Student: The target is the helix-hairpin-helix DNA-binding motif class 1 domain-containing protein of Alteromonas lipolytica.

Target sequence: MTLAMLGGFSQASADSLTMTDEVKQVASTEALLNINTASLEQLMALPGIGKSKAAAIIQYREAQGPFTSIDDLINVKGIGHKMLAKLTGAIEAR

Starting antibody Fv, numbered sequentially along each chain: VH: EVQLQESGPSLVKPSQTLSLTCSVTGDSISSNSLSWIRKFPGNKLEYMGYILDGGSKYYHPSLKSRISITRDTSKNQHYLQLSSVTTEDTATYYCANVLGEYWGEGTLVTVSA VL: DIVLTQSPATLSVTPGDSVSLSCRASQSVEDNLHWYQQKSHESPRLLIKYASELESGIPSRFSGSGSGTDFTLSINSVETEDFGMYFCQQKYDFPFTFGGGTKLEIK

A model of the two together, with the target as the first chain:
């Protein structure tokens, strides 16, 4: 994807951007949901992440400090490897 | 309060692309996430897909080859495109926030020759 | 896909009756089960979120219970404004799915 251009990460169209009107906000970069700054409501938009899990994510990052990688979500109550696999490609830890 | 309103054609011919716009207004627009849901004749609801705040998208697997959900945050608008429509795509189309707290009024789209 | 089966398909009641509507999931959705009302010519209206949390502005005669696979929406003393369709929805796994609905109608 964009990784082919920048070498690292991305999804969408990879090229130097001649923007289409419909993708202007995200066309040159992929903006994943940052689990270190996401609001309760933003987290609850993720599949399988209800109020309880979203609150647990926030509680964890407030108590333990920012996540250093999305893999650290396994440490949050109710988030196992299956759940984390579903979230890959939608979240990041910055 | 947040308000959602769907707009677009009410009649589309088979094989064409259905294009709808969801306009988002309100005193407190705090999120760029939005979903599209449709209700078929006979009261069957289908969650077509949604876009997250960061731009990641989830599409219903049966629609993945034909659906596009996009947005223009400068206009507070979201767009649905569904290509190669058939009469089976006749439905009332809604936009809603992902949590389901706010829904548009819905727009009936009929696919007919 | 997670299938939600609602029963009964139709409930015919008199205002003042109390009713229970069932939603059963083909696999556990934990508490990520939500209830909507849709009256004729209106958009869906969220009633209950996460199985049992009453949405703001919804009358207290509505309540929800259950977890896992078996869920119930209860309406205590049905009012004339309550007639319409009721749908359950899961947001546990994508694609998110709705039940087939229960029609609450006047006897």
């Amino acid at each position: 994807m964009t990784l082919a251009m920048l070498g690292g990460f991305s999804q969408a169209s990879a090229d130097s951007l001649t923007m289409t009107d419909e993708v202007k906000q995200v066309a040159s970069t992929e903006a994943l949901l940052n689990i270190n700054t996401a609001s309760l409501e933003q987290l609850m938009a993720l599949p399988g992440i209800g109020k309880s899990k979203a609150a647990a994510i926030i509680q964890y990052r407030e108590a333990q400090g920012p996540f250093t990688s999305i893999d650290d979500l396994i440490n949050v109550k109710g988030i196992g490897h299956k759940m984390l696999a579903k979230l890959t490609g939608a979240i990041e830890a910055r | 309060e947040v308000q959602l309103q769907e707009s677009g054609p009410s009649l589309v011919k088979p094989s064409q692309t259905l294009s709808l716009t969801c306009s988002v207004t309100g005193d407190s627009i705090s999120s760029n996430s939005l979903s599209w849901i449709r209700k078929f004749p006979g009261n069957k609801l289908e969650y077509m897909g949604y876009i997250l705040d960061g731009g990641s998208k989830y599409y219903h697997p049966s629609l993945k080859s034909r659906i596009s959900i996009t947005r223009d945050t400068s206009k507070n608008q979201h767009y649905l495109q569904l290509s190669s429509v058939t009469t089976e795509d006749t439905a009332t189309y809604y936009c809603a926030n992902v949590l389901g707290e706010y829904w548009g009024e819905g727009t009936l789209v009929t696919v007919s020759a | 896909d997670i299938v939600l089966t609602q029963s009964p398909a139709t409930l015919s009641v008199t205002p003042g009756d109390s009713v229970s509507l069932s939603c059963r999931a083909s696999q556990s959705v934990e508490d990520n089960l939500h209830w909507y009302q849709q009256k004729s010519h209106e958009s869906p209206r969220l009633l209950i979120k996460y199985a049992s949390e009453l949405e703001s502005g919804i009358p207290s005669r509505f309540s929800g219970s259950g977890s896992g696979t078996d869920f119930t929406l209860s309406i205590n003393s049905v009012e004339t404004e309550d007639f319409g369709m009721y749908f359950c929805q899961q947001k546990y796994d994508f694609p998110f799915t709705f039940g087939g609905g229960t029609k609450l109608e006047i006897k």

Tutor: All structures and binding changes here are computed predictions, unconfirmed by measurement.

Student: Is binding better after VH Ser56→Asp, or not?

Tutor: Not; it's predicted to be worse. In CDR-H2, Ser56 hydrogen-bonds to the target's Gly89 backbone and rests against Ala90. Aspartate yields no reliable pose, perhaps because it adds charge and cannot donate a hydrogen bond.

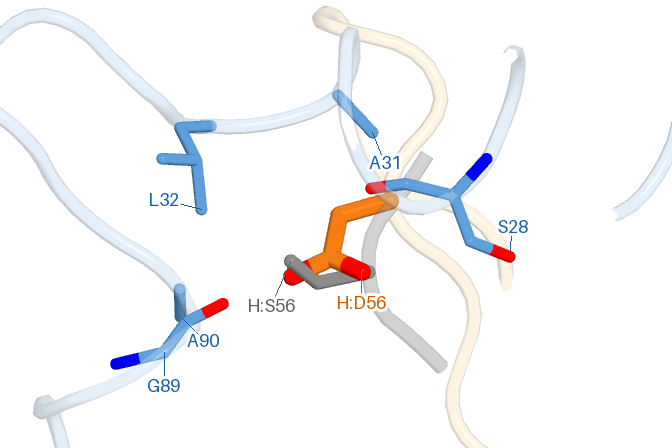
VH Ser56→Asp near target Gly89 and Ala90, with the old side chain gray, the new one orange and target residues blue. Each close-up shows one of several predicted models, with close polar atoms joined by dashes; only those that persist from model to model count as bonds in the text.

Student: Would the VH Tyr58→Val variant bind better or worse than the parent sequence?

Tutor: Worse, by prediction. This CDR-H2 ring lies against target Pro47, a favorable partner for aromatics. Valine may be too short to replace it, though its placement is uncertain.

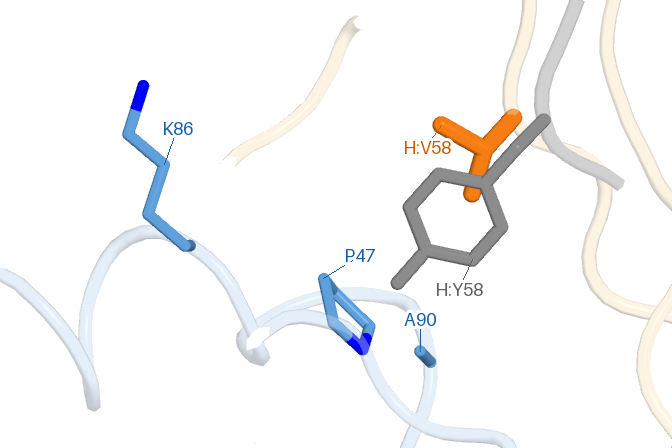
VH Tyr58→Val with target Pro47, Lys86 and Ala90.

Student: What is the expected outcome of VH Leu99→Ile?

Tutor: Probably diminished binding. Leu99, in CDR-H3, makes hydrophobic contact with target Met44. Isoleucine branches nearer the backbone and may fit this arrangement less well, but there is no dependable structure to confirm that.

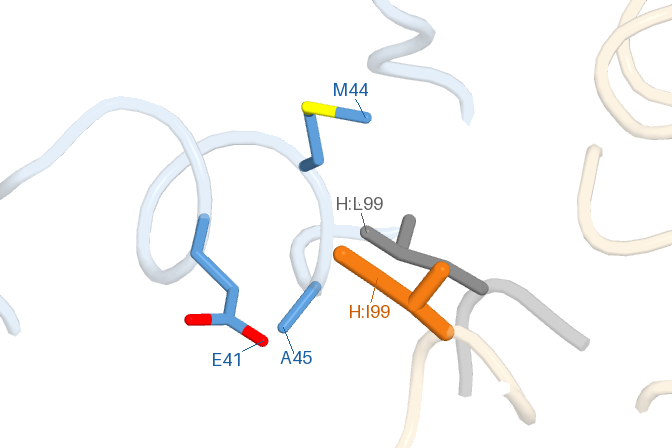
VH Leu99→Ile with target Glu41, Met44 and Ala45.

Student: True or false: VH Leu99→Tyr would boost affinity.

Tutor: False; predicted affinity goes down. The pose is again unresolved. A large ring with a polar tip may not fit where leucine meets target Met44.

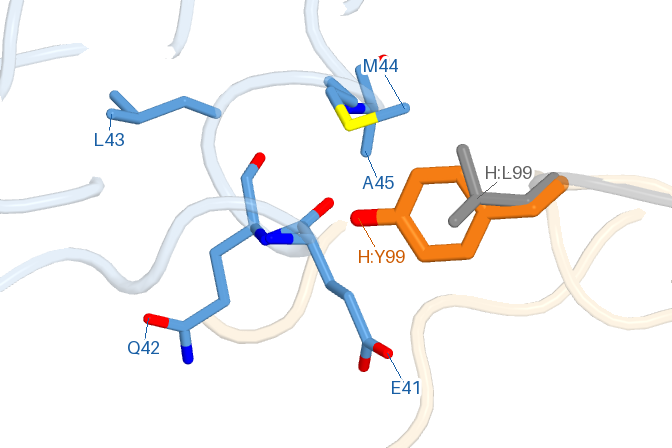
VH Leu99→Tyr laid onto the parent pose, near target Glu41, Met44 and Ala45.

Student: If you tried VL Asn32→Gln, what would you anticipate?

Tutor: A large predicted improvement. In CDR-L1, asparagine only grazes the target's Gly48–Ile49–Gly50 loop. Glutamine, one carbon longer, settles against Gly48, where the lack of a side chain leaves the backbone accessible. That reach plausibly helps, although the pose also moves, bringing VH Glu101 near the like-charged target Glu41. This becomes the parent sequence.

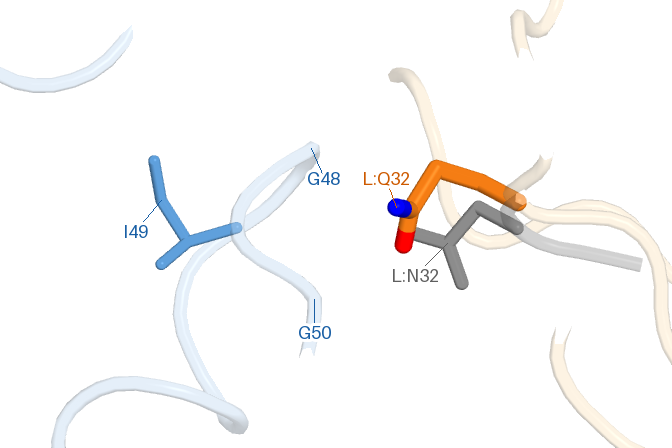
VL Asn32→Gln with target Gly48, Ile49 and Gly50.

Student: If VL Phe96→Tyr were the only difference from the parent sequence, would binding remain the same?

Tutor: No, it is predicted to decrease sharply. Either ring in CDR-L3 contacts target Pro47, so the contacts don't explain the drop. The pose shifts, perhaps because the added hydroxyl is hard to accommodate.

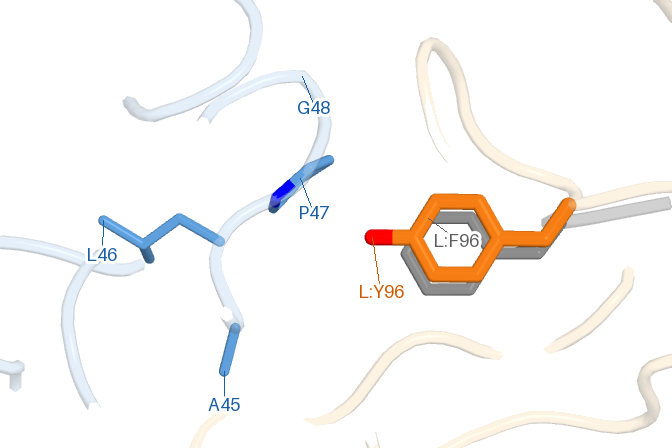
VL Phe96→Tyr with target Ala45, Leu46, Pro47 and Gly48.

Student: Is binding better after VH Asp53→Gln + VL Gln32→Phe + VL Tyr92→Asp + VL Asp93→Ala, or not?

Tutor: Not; the prediction is much worse. VH Gln53 still touches target Gln42 but loses the hydrogen bond. VL Phe32 spreads across target Gly48 to Gly50. VL Asp92 takes over the salt bridge to target Lys86 that Ala93 cannot make, but position 92 loses its Gly48 backbone bond and Met83 contact. As the binder shifts, VH Tyr58 leaves target Pro47. No single edit can be blamed.

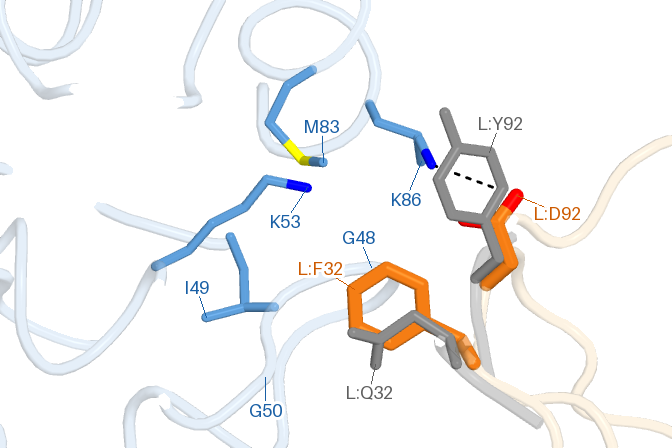
VL Tyr92→Asp + VL Gln32→Phe near target Gly48, Gly50, Met83 and Lys86.

Student: With VL Gln32 in place, would VH Leu99→Ile bind better or worse than the parent sequence?

Tutor: Neither; it is predicted to be about the same. Isoleucine only brushes target Met44. In the shifted pose, VH Ser30 hydrogen-bonds to target Glu41 and VL Lys91 to the target's Met44 and Leu46 backbone, while the bond to Gln42 and salt bridge to Lys86 disappear. These changes may cancel, so an edit's cost seems to depend on its background. Leucine stays.

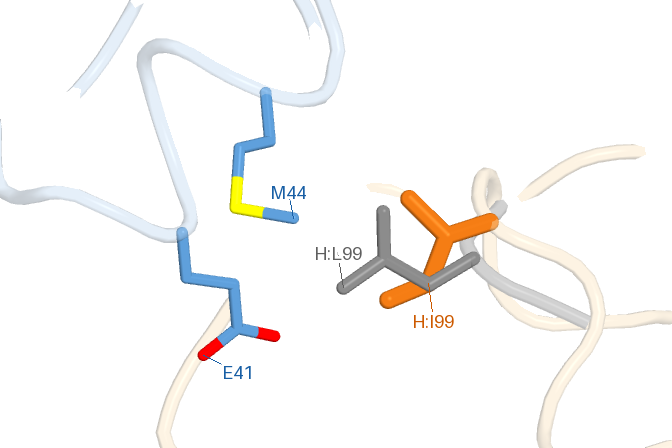
VH Leu99→Ile with target Glu41 and Met44.

Student: What is the expected outcome of VL Tyr50→Arg?

Tutor: Probably greatly diminished binding. This CDR-L2 ring covers target Met44 and Gly50. Arginine gives no trustworthy pose; it removes an aromatic surface and may put positive charge near target Lys51.

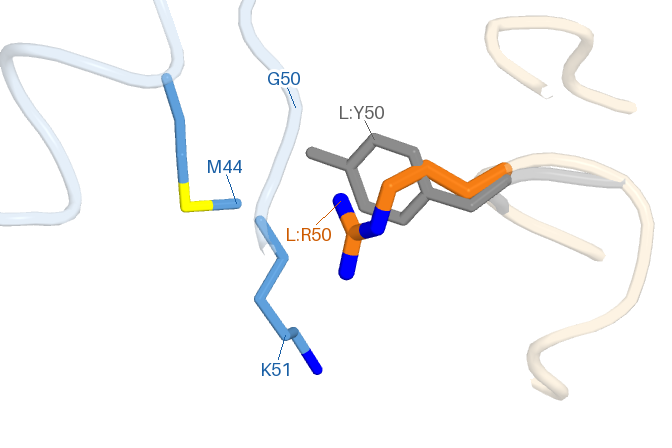
VL Tyr50→Arg laid onto the parent pose, with target Met44, Gly50 and Lys51.

Student: True or false: VH Ser33→Asp + VH Asp53→Gln + VL Tyr92→Asp + VL Phe94→Arg would boost affinity.

Tutor: True, predicted affinity goes up. In CDR-H1, Ser33 has no lasting contact, whereas Asp33 hydrogen-bonds to target Gln42 and lies against Glu41 despite their shared charge. VH Gln53 largely lets go of target Gln42. VL Asp92 trades target Met83 for a Lys86 salt bridge, this time keeping the Gly48 backbone bond. VL Arg94 leans on target Pro47, which phenylalanine scarcely reaches, while VH Tyr58 moves off it. Credit belongs to the group, which forms the new parent sequence.

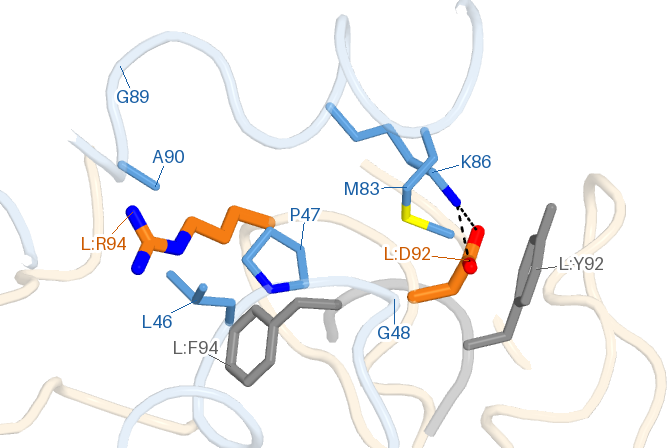
VL Tyr92→Asp + VL Phe94→Arg near target Pro47, Gly48, Met83 and Lys86.

Student: If you tried VH Asp33→Tyr, what would you anticipate?

Tutor: A steep predicted decline, with no settled pose. Tyrosine removes the like charge beside target Glu41, but also the carboxylate that bonds to Gln42, and its bulk may crowd the site.

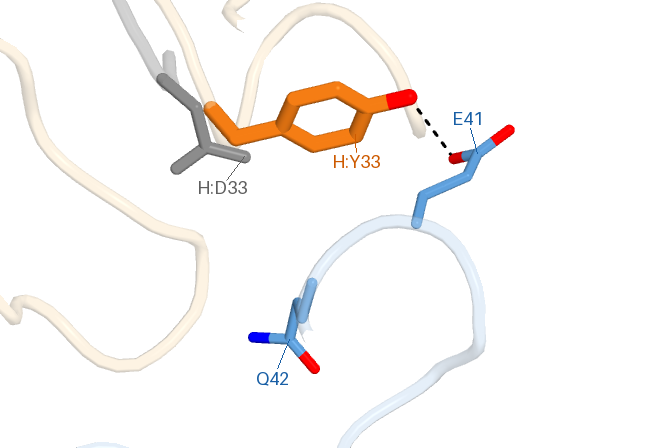
VH Asp33→Tyr with target Glu41 and Gln42.

Student: If VH Ser31→Asp + VH Leu52→Phe + VH Ser56→Ile + VL Glu30→Met were the only differences, would binding remain the same?

Tutor: No, it is expected to decrease greatly. In the parent sequence, VH Leu52 nestles against target Leu33, Gln42 and Ala45, and VH Ser56 now bonds to the target's Ala31 and Leu33 backbone. VH Ser31 makes no regular contact, and VL Glu30 just skims target Lys53. Added bulk and a lost hydroxyl could hurt, but the variant's pose is uncertain and the edits aren't separated.

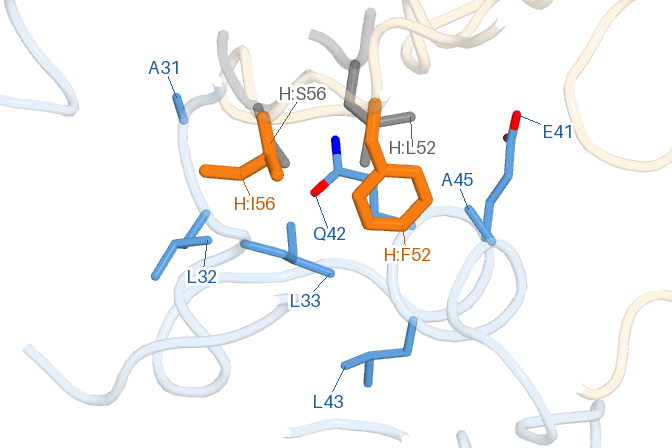
VH Ser56→Ile + VH Leu52→Phe laid onto the parent pose, near target Ala31, Leu33, Gln42 and Ala45.

Student: Is binding better after VH Asp33→Ser + VH Tyr58→Ser + VH Leu99→Arg + VL Tyr50→Phe, or not?

Tutor: Not; it is modelled as far worse, without a reliable pose. The edits remove the carboxylate bonded to target Gln42, a ring now grazing target Glu30, the leucine against target Glu41 and Met44, and the hydroxyl of the ring over Met44. Their separate effects are unknown here.

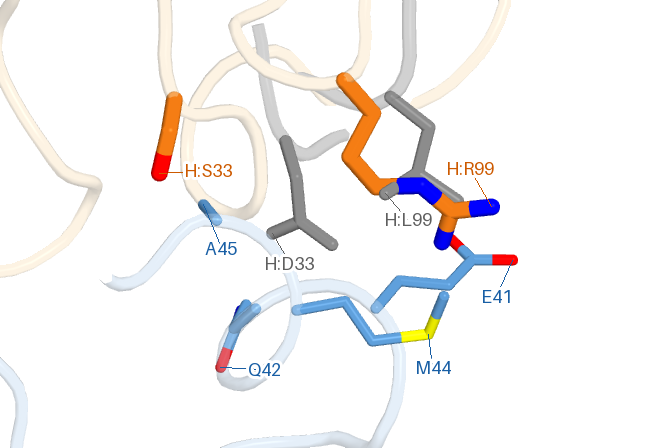
VH Leu99→Arg + VH Asp33→Ser with target Glu41, Gln42, Met44 and Ala45.

Student: Would the VL Lys91→Arg variant bind better or worse than the parent sequence?

Tutor: Better, by prediction, and it becomes the parent sequence. Both residues make the same backbone-to-backbone hydrogen bond from CDR-L3 to target Gly48. The pose adjusts, but the contacts don't explain the gain.

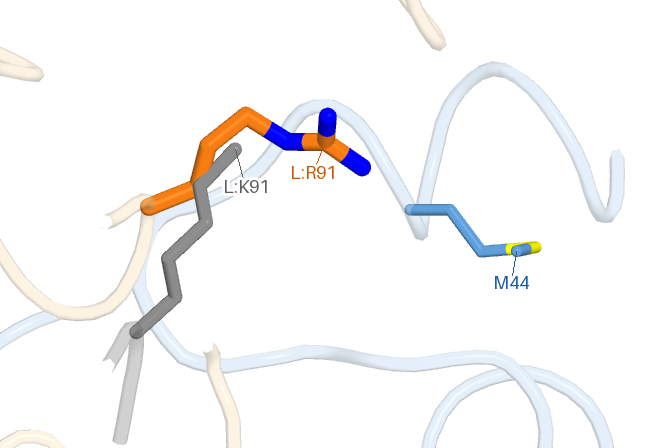
VL Lys91→Arg with target Met44.

Student: What is the expected outcome of VH Asp33→Ser alone?

Tutor: Probably much weaker binding. Serine holds no steady contact, losing both the hydrogen bond to target Gln42 and the contact with Glu41. This isolates Asp33 and suggests that its interactions outweigh the nearby like charge.

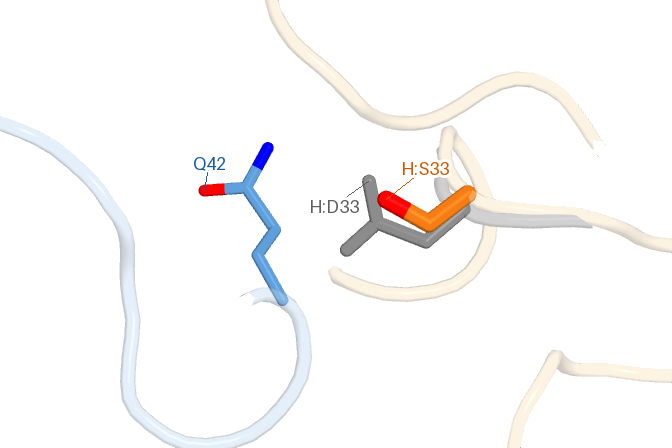
VH Asp33→Ser near target Gln42, with the old binder laid onto the new pose.

Student: True or false: VL Arg91→Thr would boost affinity.

Tutor: False; predicted affinity goes down. Threonine keeps the backbone bond to target Gly48, so that bond can't account for the difference. Length or positive charge may matter.

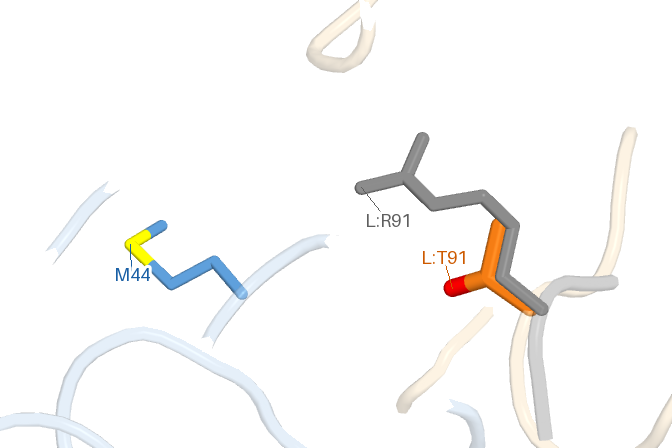
VL Arg91→Thr with target Met44.

Student: Which design is best overall?

Tutor: The one carrying VH Ser33→Asp + VH Asp53→Gln + VL Asn32→Gln + VL Lys91→Arg + VL Tyr92→Asp + VL Phe94→Arg. It is predicted to bind far better than the start, with a confidently modelled interface.

Its sequence: VH: EVQLQESGPSLVKPSQTLSLTCSVTGDSISSNDLSWIRKFPGNKLEYMGYILQGGSKYYHPSLKSRISITRDTSKNQHYLQLSSVTTEDTATYYCANVLGEYWGEGTLVTVSA VL: DIVLTQSPATLSVTPGDSVSLSCRASQSVEDQLHWYQQKSHESPRLLIKYASELESGIPSRFSGSGSGTDFTLSINSVETEDFGMYFCQQRDDRPFTFGGGTKLEIK

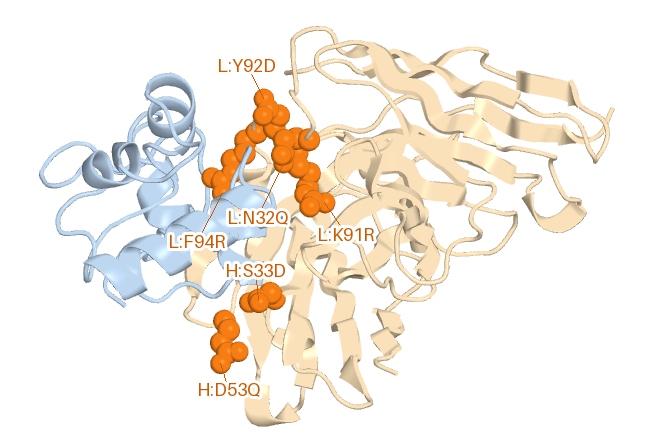
The whole final complex, with the target pale blue, the binder pale orange and side chains that differ from the start as orange spheres.

Student: What does this target want from a binder?

Tutor: On the target's helix from Glu41 to Ala45, the predictions favor aspartate at VH 33 to bond with Gln42, and leucine at VH 99 and tyrosine at VL 50 against Met44. Along the target's Pro47–Gly48 loop, they favor phenylalanine at VL 96, glutamine at VL 32 and arginine at VL 91, with the backbone of VL 91 and 92 bonding to Gly48.

The best design also pairs VL Asp92 with target Lys86, sets VL Arg94 against target Pro47, and keeps a small hydrogen-bond donor, VH Ser56, by target Ala31, though no step isolates these roles.

The predictions disfavor tyrosine at VH 33, VH 99 or VL 96, arginine at VL 50, and shortening VH 33 to serine or VL 91 to threonine. In the starting pose, they also disfavor aspartate at VH 56 and valine at VH 58.